Minibinder design against a bacterial DUF2442 domain-containing protein

An arginine set between two glycines in a loop is the most distinctive residue of this site on a bacterial DUF2442 domain-containing protein. Around it, strands and a short helix mix acidic, basic and hydrophobic side chains. All structures and binding outcomes here are computed, and none has been measured.

Target sequence: MTSSPIDLSFVRAKEVRFSDETLVVELADGRILTVPIQWYPRLAYATPTERAGWQLIGRGEGISWPDLDEDLSVEGLLVGRRSGEIP

Starting binder, a helical protein of 94 residues: SREEMMKFIEKEVEELVKAYPEDEREQGKEIALEVFRELLEQGFTEEDDADEFVWIRAKEKVIERGYSPLMVAMVIIVGFRVLRALFKKFGLLQ

A model of the two together, with the target as the first chain:
């Protein structure tokens, strides 16, 4: 999206995977971000089908799992924000 | 009405910010409410256009104020969830 009124340089996701208790987010610029899945209990306890149901929001600046009612932002992942539901 | 929608938005924002660190809640709430007030003034009728407006305006305000990247993360997610609820509540979701 290059026609936005303000050119905000935020990193965007393009794909999400799960591997070895890890949330893996492939970024549009080629980098790969990994975080422990336990940071997000709803994802950690989800079935493989529920985990696969992700969709991009904000043109890749966020990731939503509608079936889990869980939404993450790429910026939040980069700065280490964890779920507020962690005990 | 616009007043009714804004009241609904305030309730939703107040509830959603509770999932975030207490020291960021008031700032995040302030930005979210400003963005949605502006959204209602624009009169968007398409969900995708409204979503883009909310997302861009929230980031602009966080950057303009020099708030932390954590604030950006909060406001984007809160804004997305409030927008989805708003369209569902007032029959604009489709």
């Amino acid at each position: 999206m290059t026609s936005s009124p303000i050119d905000l340089s935020f990193v965007r996701a393009k794909e999400v995977r799960f591997s070895d208790e890890t949330l893996v987010v492939e970024l549009a610029d080629g980098r790969i971000l990994t975080v422990p899945i336990q940071w997000y209990p709803r994802l950690a306890y989800a079935t493989p089908t529920e985990r696969a149901g992700w969709q991009l929001i904000g043109r890749g600046e966020g990731i939503s799992w509608p079936d889990l009612d869980e939404d993450l932002s790429v910026e939040g992942l980069l700065v280490g924000r964890r779920s507020g539901e962690i005990p | 009405s616009r007043e009714e929608m804004m009241k609904f938005i305030e309730k939703e924002v107040e509830e959603l910010v509770k999932a975030y660190p207490e020291d960021e809640r008031e700032q995040g709430k302030e930005i979210a409410l400003e963005v949605f007030r502006e959204l209602l003034e624009q009169g968007f009728t398409e969900e995708d256009d409204a979503d883009e407006f909310v997302w861009i305006r929230a980031k602009e305000k966080v950057i303009e104020r020099g708030y932390s990247p954590l604030m950006v993360a909060m406001v984007i997610i809160v804004g997305f969830r409030v927008l989805r609820a708003l369209f569902k509540k007032f029959g604009l979701l489709q």

The starting binder is the initial working design, and it cannot be placed on the target with confidence. The first substitution is W55A in its third helix, where Trp55 has no reliable contacts to describe. Predicted affinity rises sharply, and this becomes the working design. The binder now docks, with Ala55 against the target's Glu61. The bulky indole probably kept the helix from seating as closely as a methyl group allows.

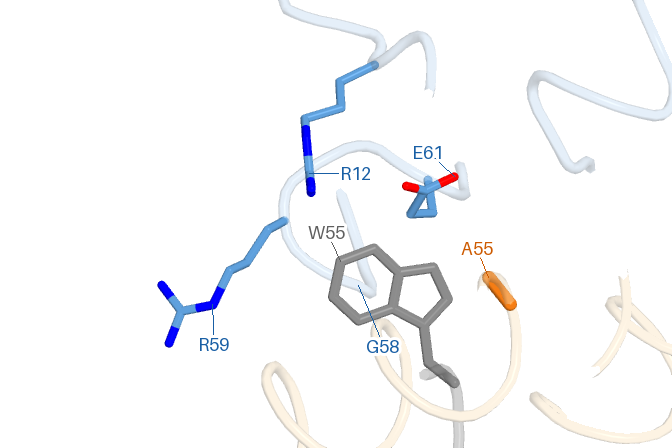
W55A, with the old side chain in gray, the new one in orange, and target Arg12, Gly58, Arg59 and Glu61 in blue. Each close-up shows one of several predicted models, with close polar atoms joined by dashes; a bond that most other predictions lack is treated as absent in the text.

V72T changes a valine in the binder's fourth helix that rests on target Glu75. Computed binding goes up, and the substitution is kept. Thr72 rests on the same glutamate. A hydroxyl may suit this charged neighbor better than a methyl does, although no new hydrogen bond appears.

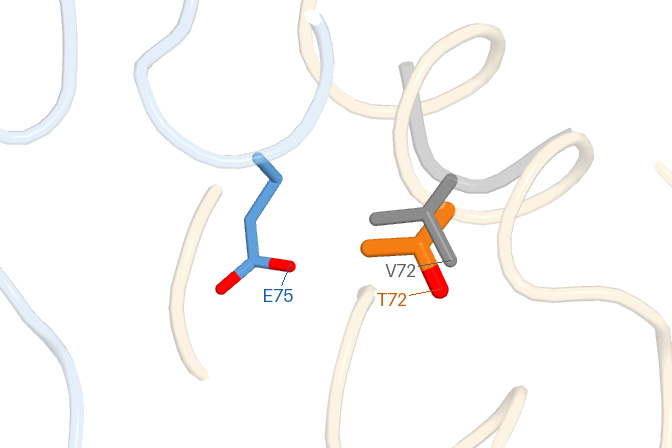
V72T beside target Glu75.

In the same helix, M74V shortens a methionine that only grazes target Arg81. The design scores level with the working design and is set aside. Valine grazes the arginine too, while binder Tyr20 loses its packing there. Neither contact seems to contribute much.

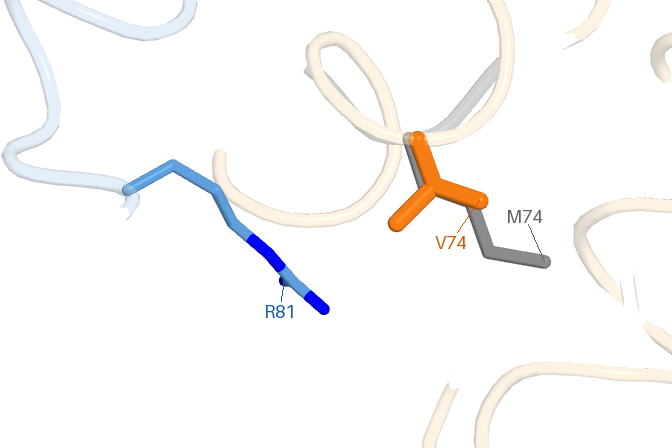
M74V beside target Arg81.

I63A/L92S trims two hydrophobic binder residues, in the third helix and the terminal loop, neither in regular contact with the target. The modelled interface improves, and both substitutions are carried forward. The new residues make no lasting contact either. Elsewhere, binder Lys59 switches its salt bridge from target Glu75 to Glu61, and binder Ile56 leaves target Phe10. A shift in how the third helix sits may be responsible, but neither substitution can be credited alone.

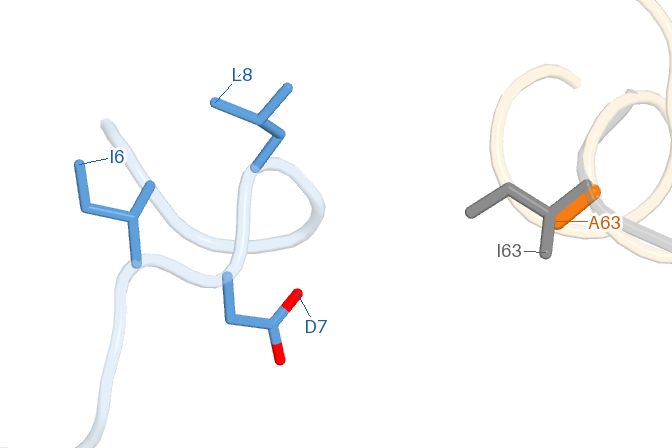
I63A with target Ile6, Asp7 and Leu8.

E30R reverses a charge in the binder's second helix, where Glu30 has no target partner. Predicted affinity holds steady, and the working design stands. Arg30 finds no partner either, so it probably lies too far away for its charge to matter.

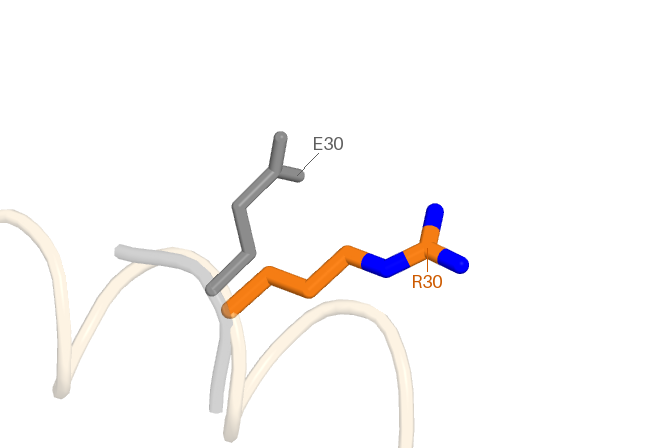
E30R, with no target residue near enough to draw.

In the first helix, E14D shortens a glutamate that is also away from the interface. Computed binding is essentially unchanged, and Glu14 stays. Aspartate keeps the charge and remains clear of the target.

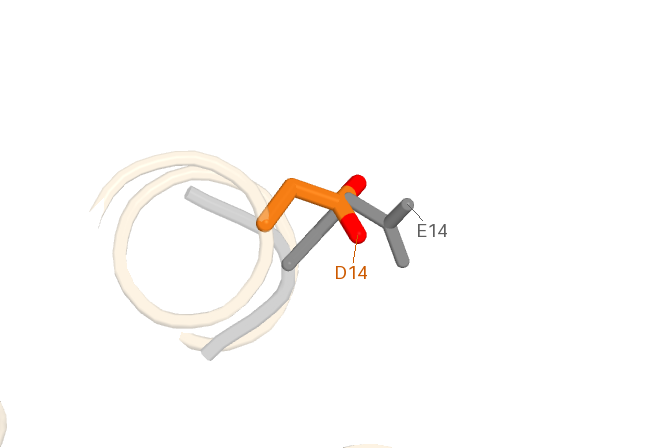
E14D, with no target residue close enough to show.

R2K exchanges basic residues at the start of that helix, where Arg2 does not engage the target. The result scores about the same and is not kept. Lys2 is no more involved than the arginine.

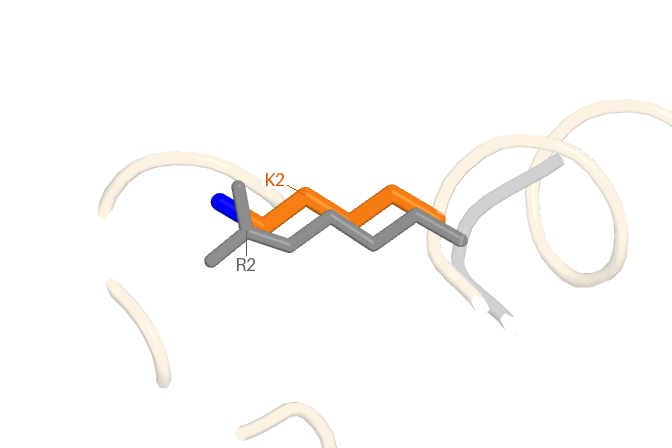
R2K, with no target residue in drawing range.

E52D/L70F alters two interface positions. Binder Glu52, in the third helix, forms a salt bridge with target Arg12 and lies against Gly58 and Arg59. Binder Leu70, in the fourth, packs against target Val79 and Arg81 and makes a backbone hydrogen bond to that arginine. Predicted affinity falls steeply, and the pair is dropped. Phe70 preserves the leucine's contacts, but Asp52 loses the glutamate's and sits near the like charge of target Glu61. Binder Asp48 also lets go of target Gly58 and Arg59, while binder Ala55 and Ile56 meet Phe10. The shorter acid is the likelier cause, presumably because it cannot reach Arg12, though it is not tested alone.

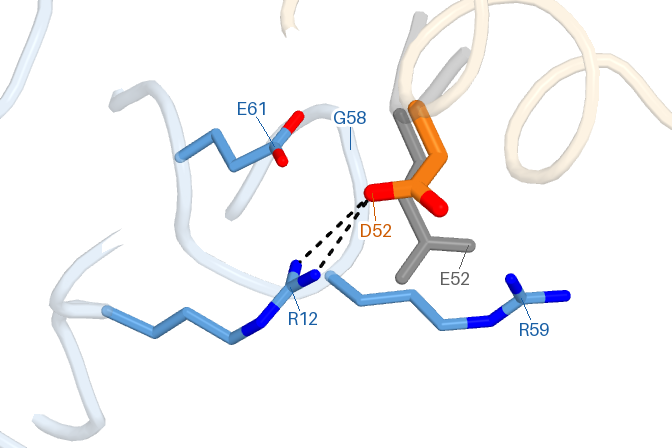
E52D among target Arg12, Gly58, Arg59 and Glu61.

M74D/I77Q puts two polar residues into the fourth helix. Binder Met74 brushes target Arg81, while Ile77 lies across target Asp71, Leu72 and Ser73. The modelled interface deteriorates, so neither is retained. Asp74 forms a salt bridge with target Arg81, Gln77 hydrogen-bonds to the backbone of Asp71, and binder Phe80 gains packing on Asp71. However, the isoleucine's packing is gone, binder Tyr20 and Glu24 lose target Arg81, and binder Asp48 loses its salt bridge with Arg59. The new polar bonds apparently do not repay these losses, and either substitution could be responsible.

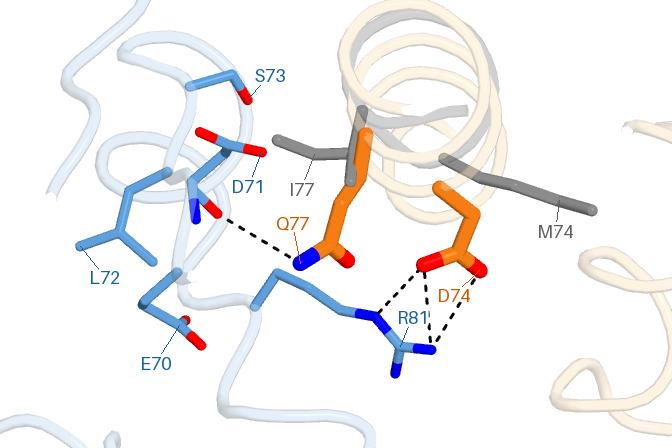
M74D/I77Q with target Glu70, Asp71, Leu72, Ser73 and Arg81.

I9V removes a methyl group from a first-helix isoleucine that has no persistent target contact. Computed binding hardly moves, and Ile9 remains. Valine also stays out of the interface, and the fold seems to tolerate it.

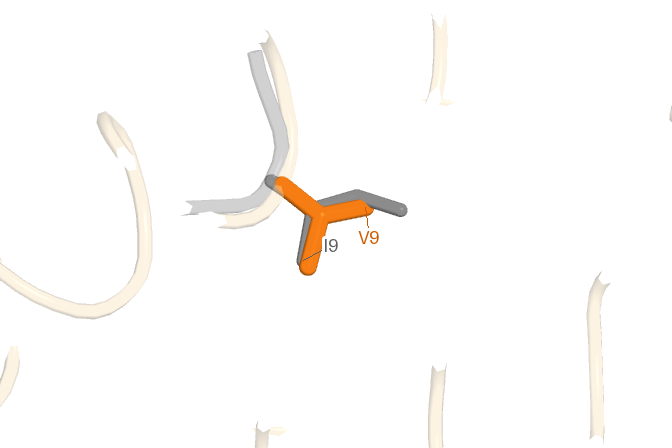
I9V, with no target residue near enough to appear.

Y20F takes the hydroxyl off a binder loop tyrosine that leans on target Arg81. This design scores on a par with the working design, which is left as it is. Phe20 no longer holds the arginine, and both the salt bridge from binder Glu24 and the backbone hydrogen bond from Leu70 to it disappear. These interactions at target Arg81 therefore look dispensable.

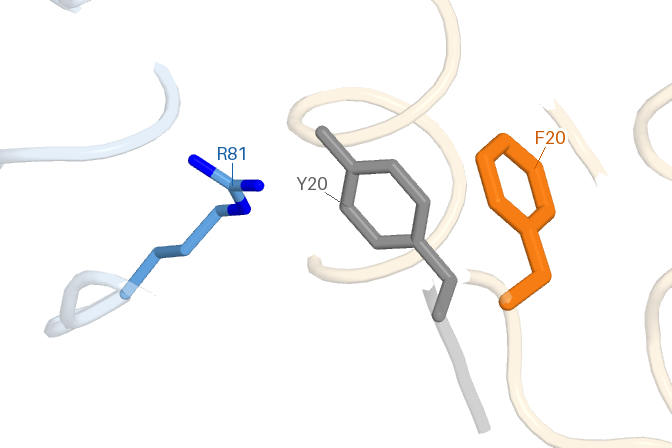
Y20F beside target Arg81.

R81F replaces the binder's own Arg81, in the fourth helix. This arginine forms salt bridges with target Asp69 and Asp71 and hydrogen-bonds to the Asp69 backbone, despite the like charge of target Arg42 nearby. Computed binding goes down drastically, and the arginine stays. With Phe81, the binder has no dependable docking position. A phenyl ring offers neither charge nor hydrogen-bond donors to the acidic strand, so the arginine is probably an anchor.

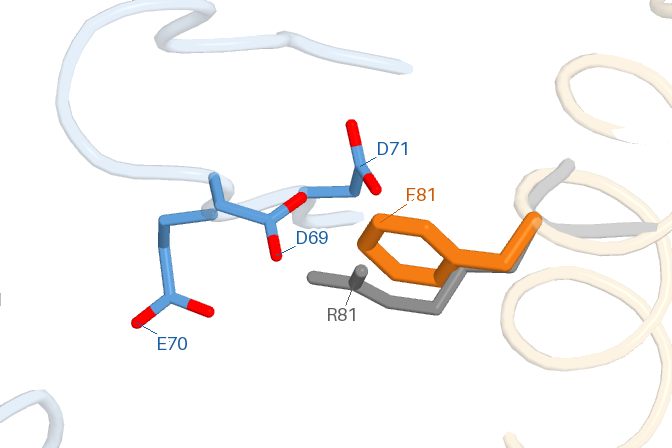
R81F laid onto the working design's pose, with target Asp69, Glu70 and Asp71.

I77V shortens the binder isoleucine that covers target Asp71, Leu72 and Ser73. Predicted affinity is about the same, so the working design keeps Ile77. Valine gives up Ser73 but still packs against Asp71 and Leu72. A branched hydrophobic side chain of either size seems sufficient, which fits the idea that glutamine suited this patch poorly.

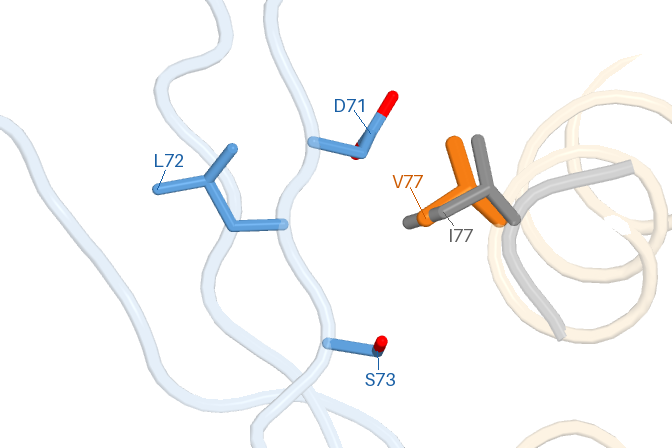
I77V over target Asp71, Leu72 and Ser73.

A55W/L70E restores tryptophan where binder Ala55 meets target Glu61, and puts an acid where binder Leu70 packs against target Val79 and Arg81. The design scores far below the working design and is discarded. Trp55 spreads over target Ser9, Phe10 and Glu61, while Glu70 keeps only the backbone hydrogen bond to Arg81. Binder Ala19 reaches target Gly84 and binder Lys59 regains Glu75, but Asp48 loses its hold on Gly58 and Arg59. Given the effect of W55A, the indole probably pushes the third helix out of place, although lost packing at position 70 may add to the cost.

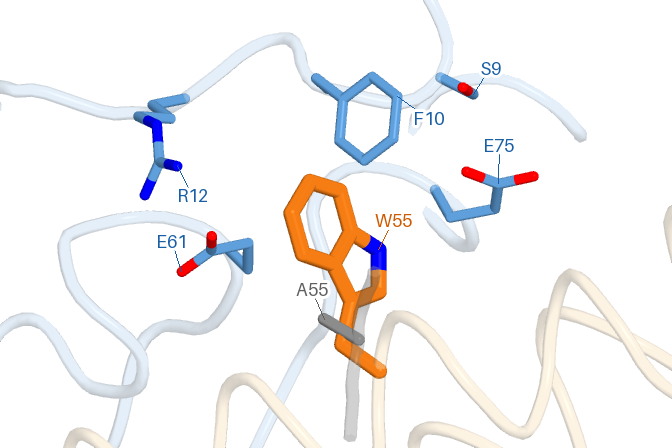
A55W with target Ser9, Phe10, Arg12, Glu61 and Glu75.

L70M changes only the binder leucine lying on target Val79 and Arg81. The modelled interface is neither better nor worse, and leucine is retained. Methionine, similarly hydrophobic, reproduces both the packing and the backbone hydrogen bond.

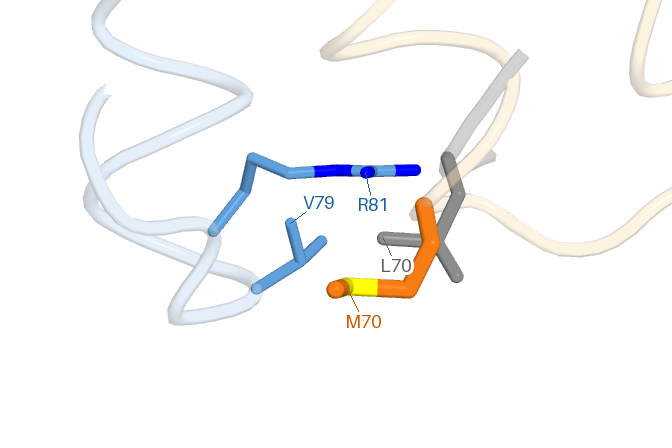
L70M against target Val79 and Arg81.

L70Y sets an aromatic ring against the same two target residues. Computed binding stays level, and the substitution is not adopted. Tyr70 keeps the leucine's contacts and adds a hydrogen bond to the Val79 backbone, to no evident benefit. Since a ring fits here, E52D looks still more likely to explain the drop with E52D/L70F.

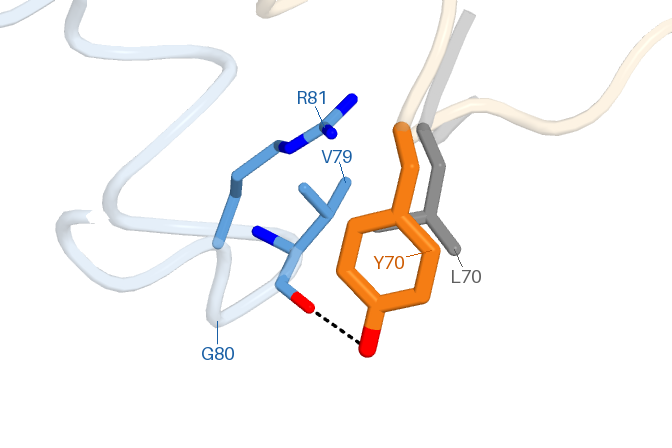
L70Y with target Val79, Gly80 and Arg81.

L70Q tries a neutral polar side chain in place of that leucine on target Val79 and Arg81. It scores much like the working design, which again stands. Gln70 packs against Val79 and hydrogen-bonds to its backbone, and it keeps the backbone bond to Arg81 while losing the packing there. The position seems to be an accommodating edge of the interface.

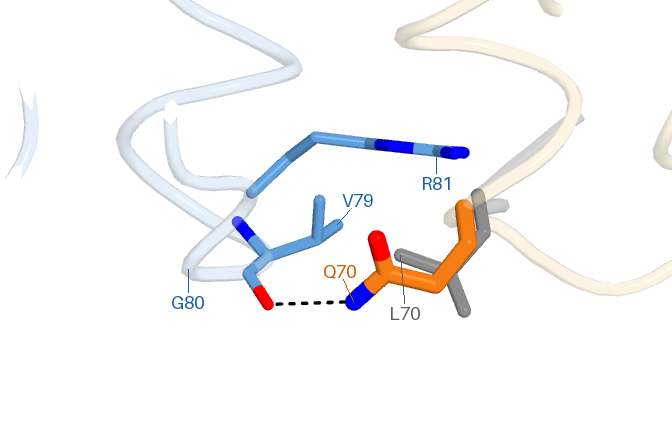
L70Q with target Val79, Gly80 and Arg81.

E52S removes the binder acid that pairs with target Arg12 and lies along Gly58 and Arg59. Predicted affinity falls, and Glu52 is kept. Serine touches Gly58 and hydrogen-bonds to target Glu61, but loses both arginines. Binder Lys59 moves from Glu61 to Glu75 and also meets target Phe10. Serine and aspartate both miss Arg12, which suggests that the position needs glutamate's length as well as its charge.

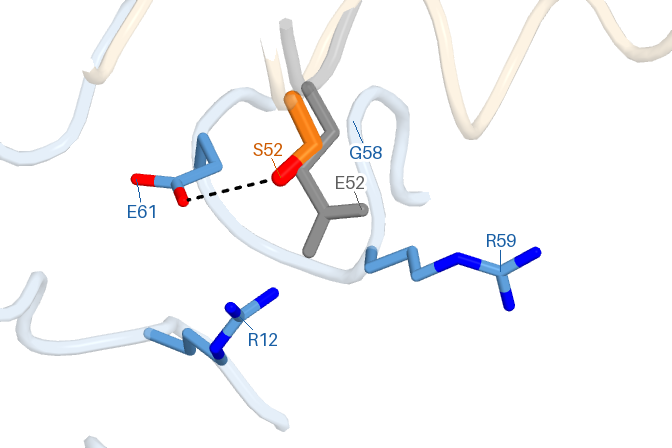
E52S among target Arg12, Gly58, Arg59 and Glu61.

The best design overall carries W55A/I63A/V72T/L92S. It scores far above the starting binder, and its interface is predicted with confidence.

Final sequence: SREEMMKFIEKEVEELVKAYPEDEREQGKEIALEVFRELLEQGFTEEDDADEFVAIRAKEKVAERGYSPLMTAMVIIVGFRVLRALFKKFGSLQ

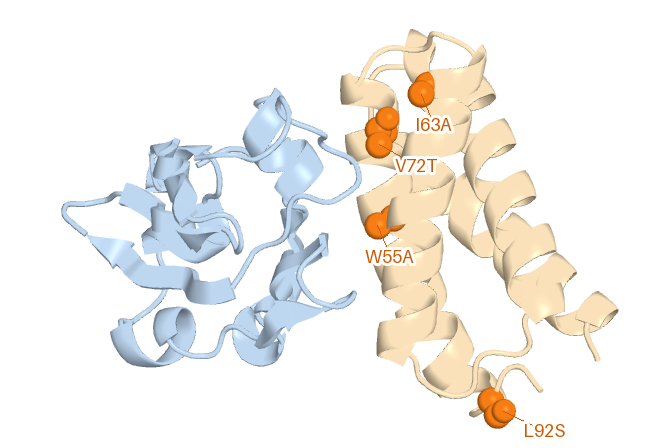
The final complex, with the target in pale blue, the binder in pale orange, and side chains that differ from the start as orange spheres.

The predictions favor a binder that meets the target's charges with two helices. On the fourth helix, binder Arg81 pairs with target Asp69 and Asp71, supported by Arg84 at Asp71. On the third, Glu52 reaches target Arg12, Asp48 and Asp49 pair with target Arg59, and binder Lys59 pairs with Glu61. Asp48 is never varied, but it loses its salt bridge in several designs with lower predicted affinity.

Between these charges, the models favor a small residue at binder position 55, threonine over valine at 72, and isoleucine or valine at 77. Binder Ile76 and Phe80, both untested, supply further packing around target Ser73. Ala63 and Ser92 are favored as a pair, for reasons the contacts leave unclear. Position 70 accepts leucine, methionine, tyrosine or glutamine, and conservative changes at 20 and 74 make little difference, as do the distant substitutions tried.

The predictions argue against bulk at binder position 55, a shorter side chain at 52, an aromatic in place of the arginine at 81, and making 74 and 77 polar together. An added hydrogen bond or salt bridge does not by itself raise computed binding, so the charged anchors and the packing between them should be preserved first.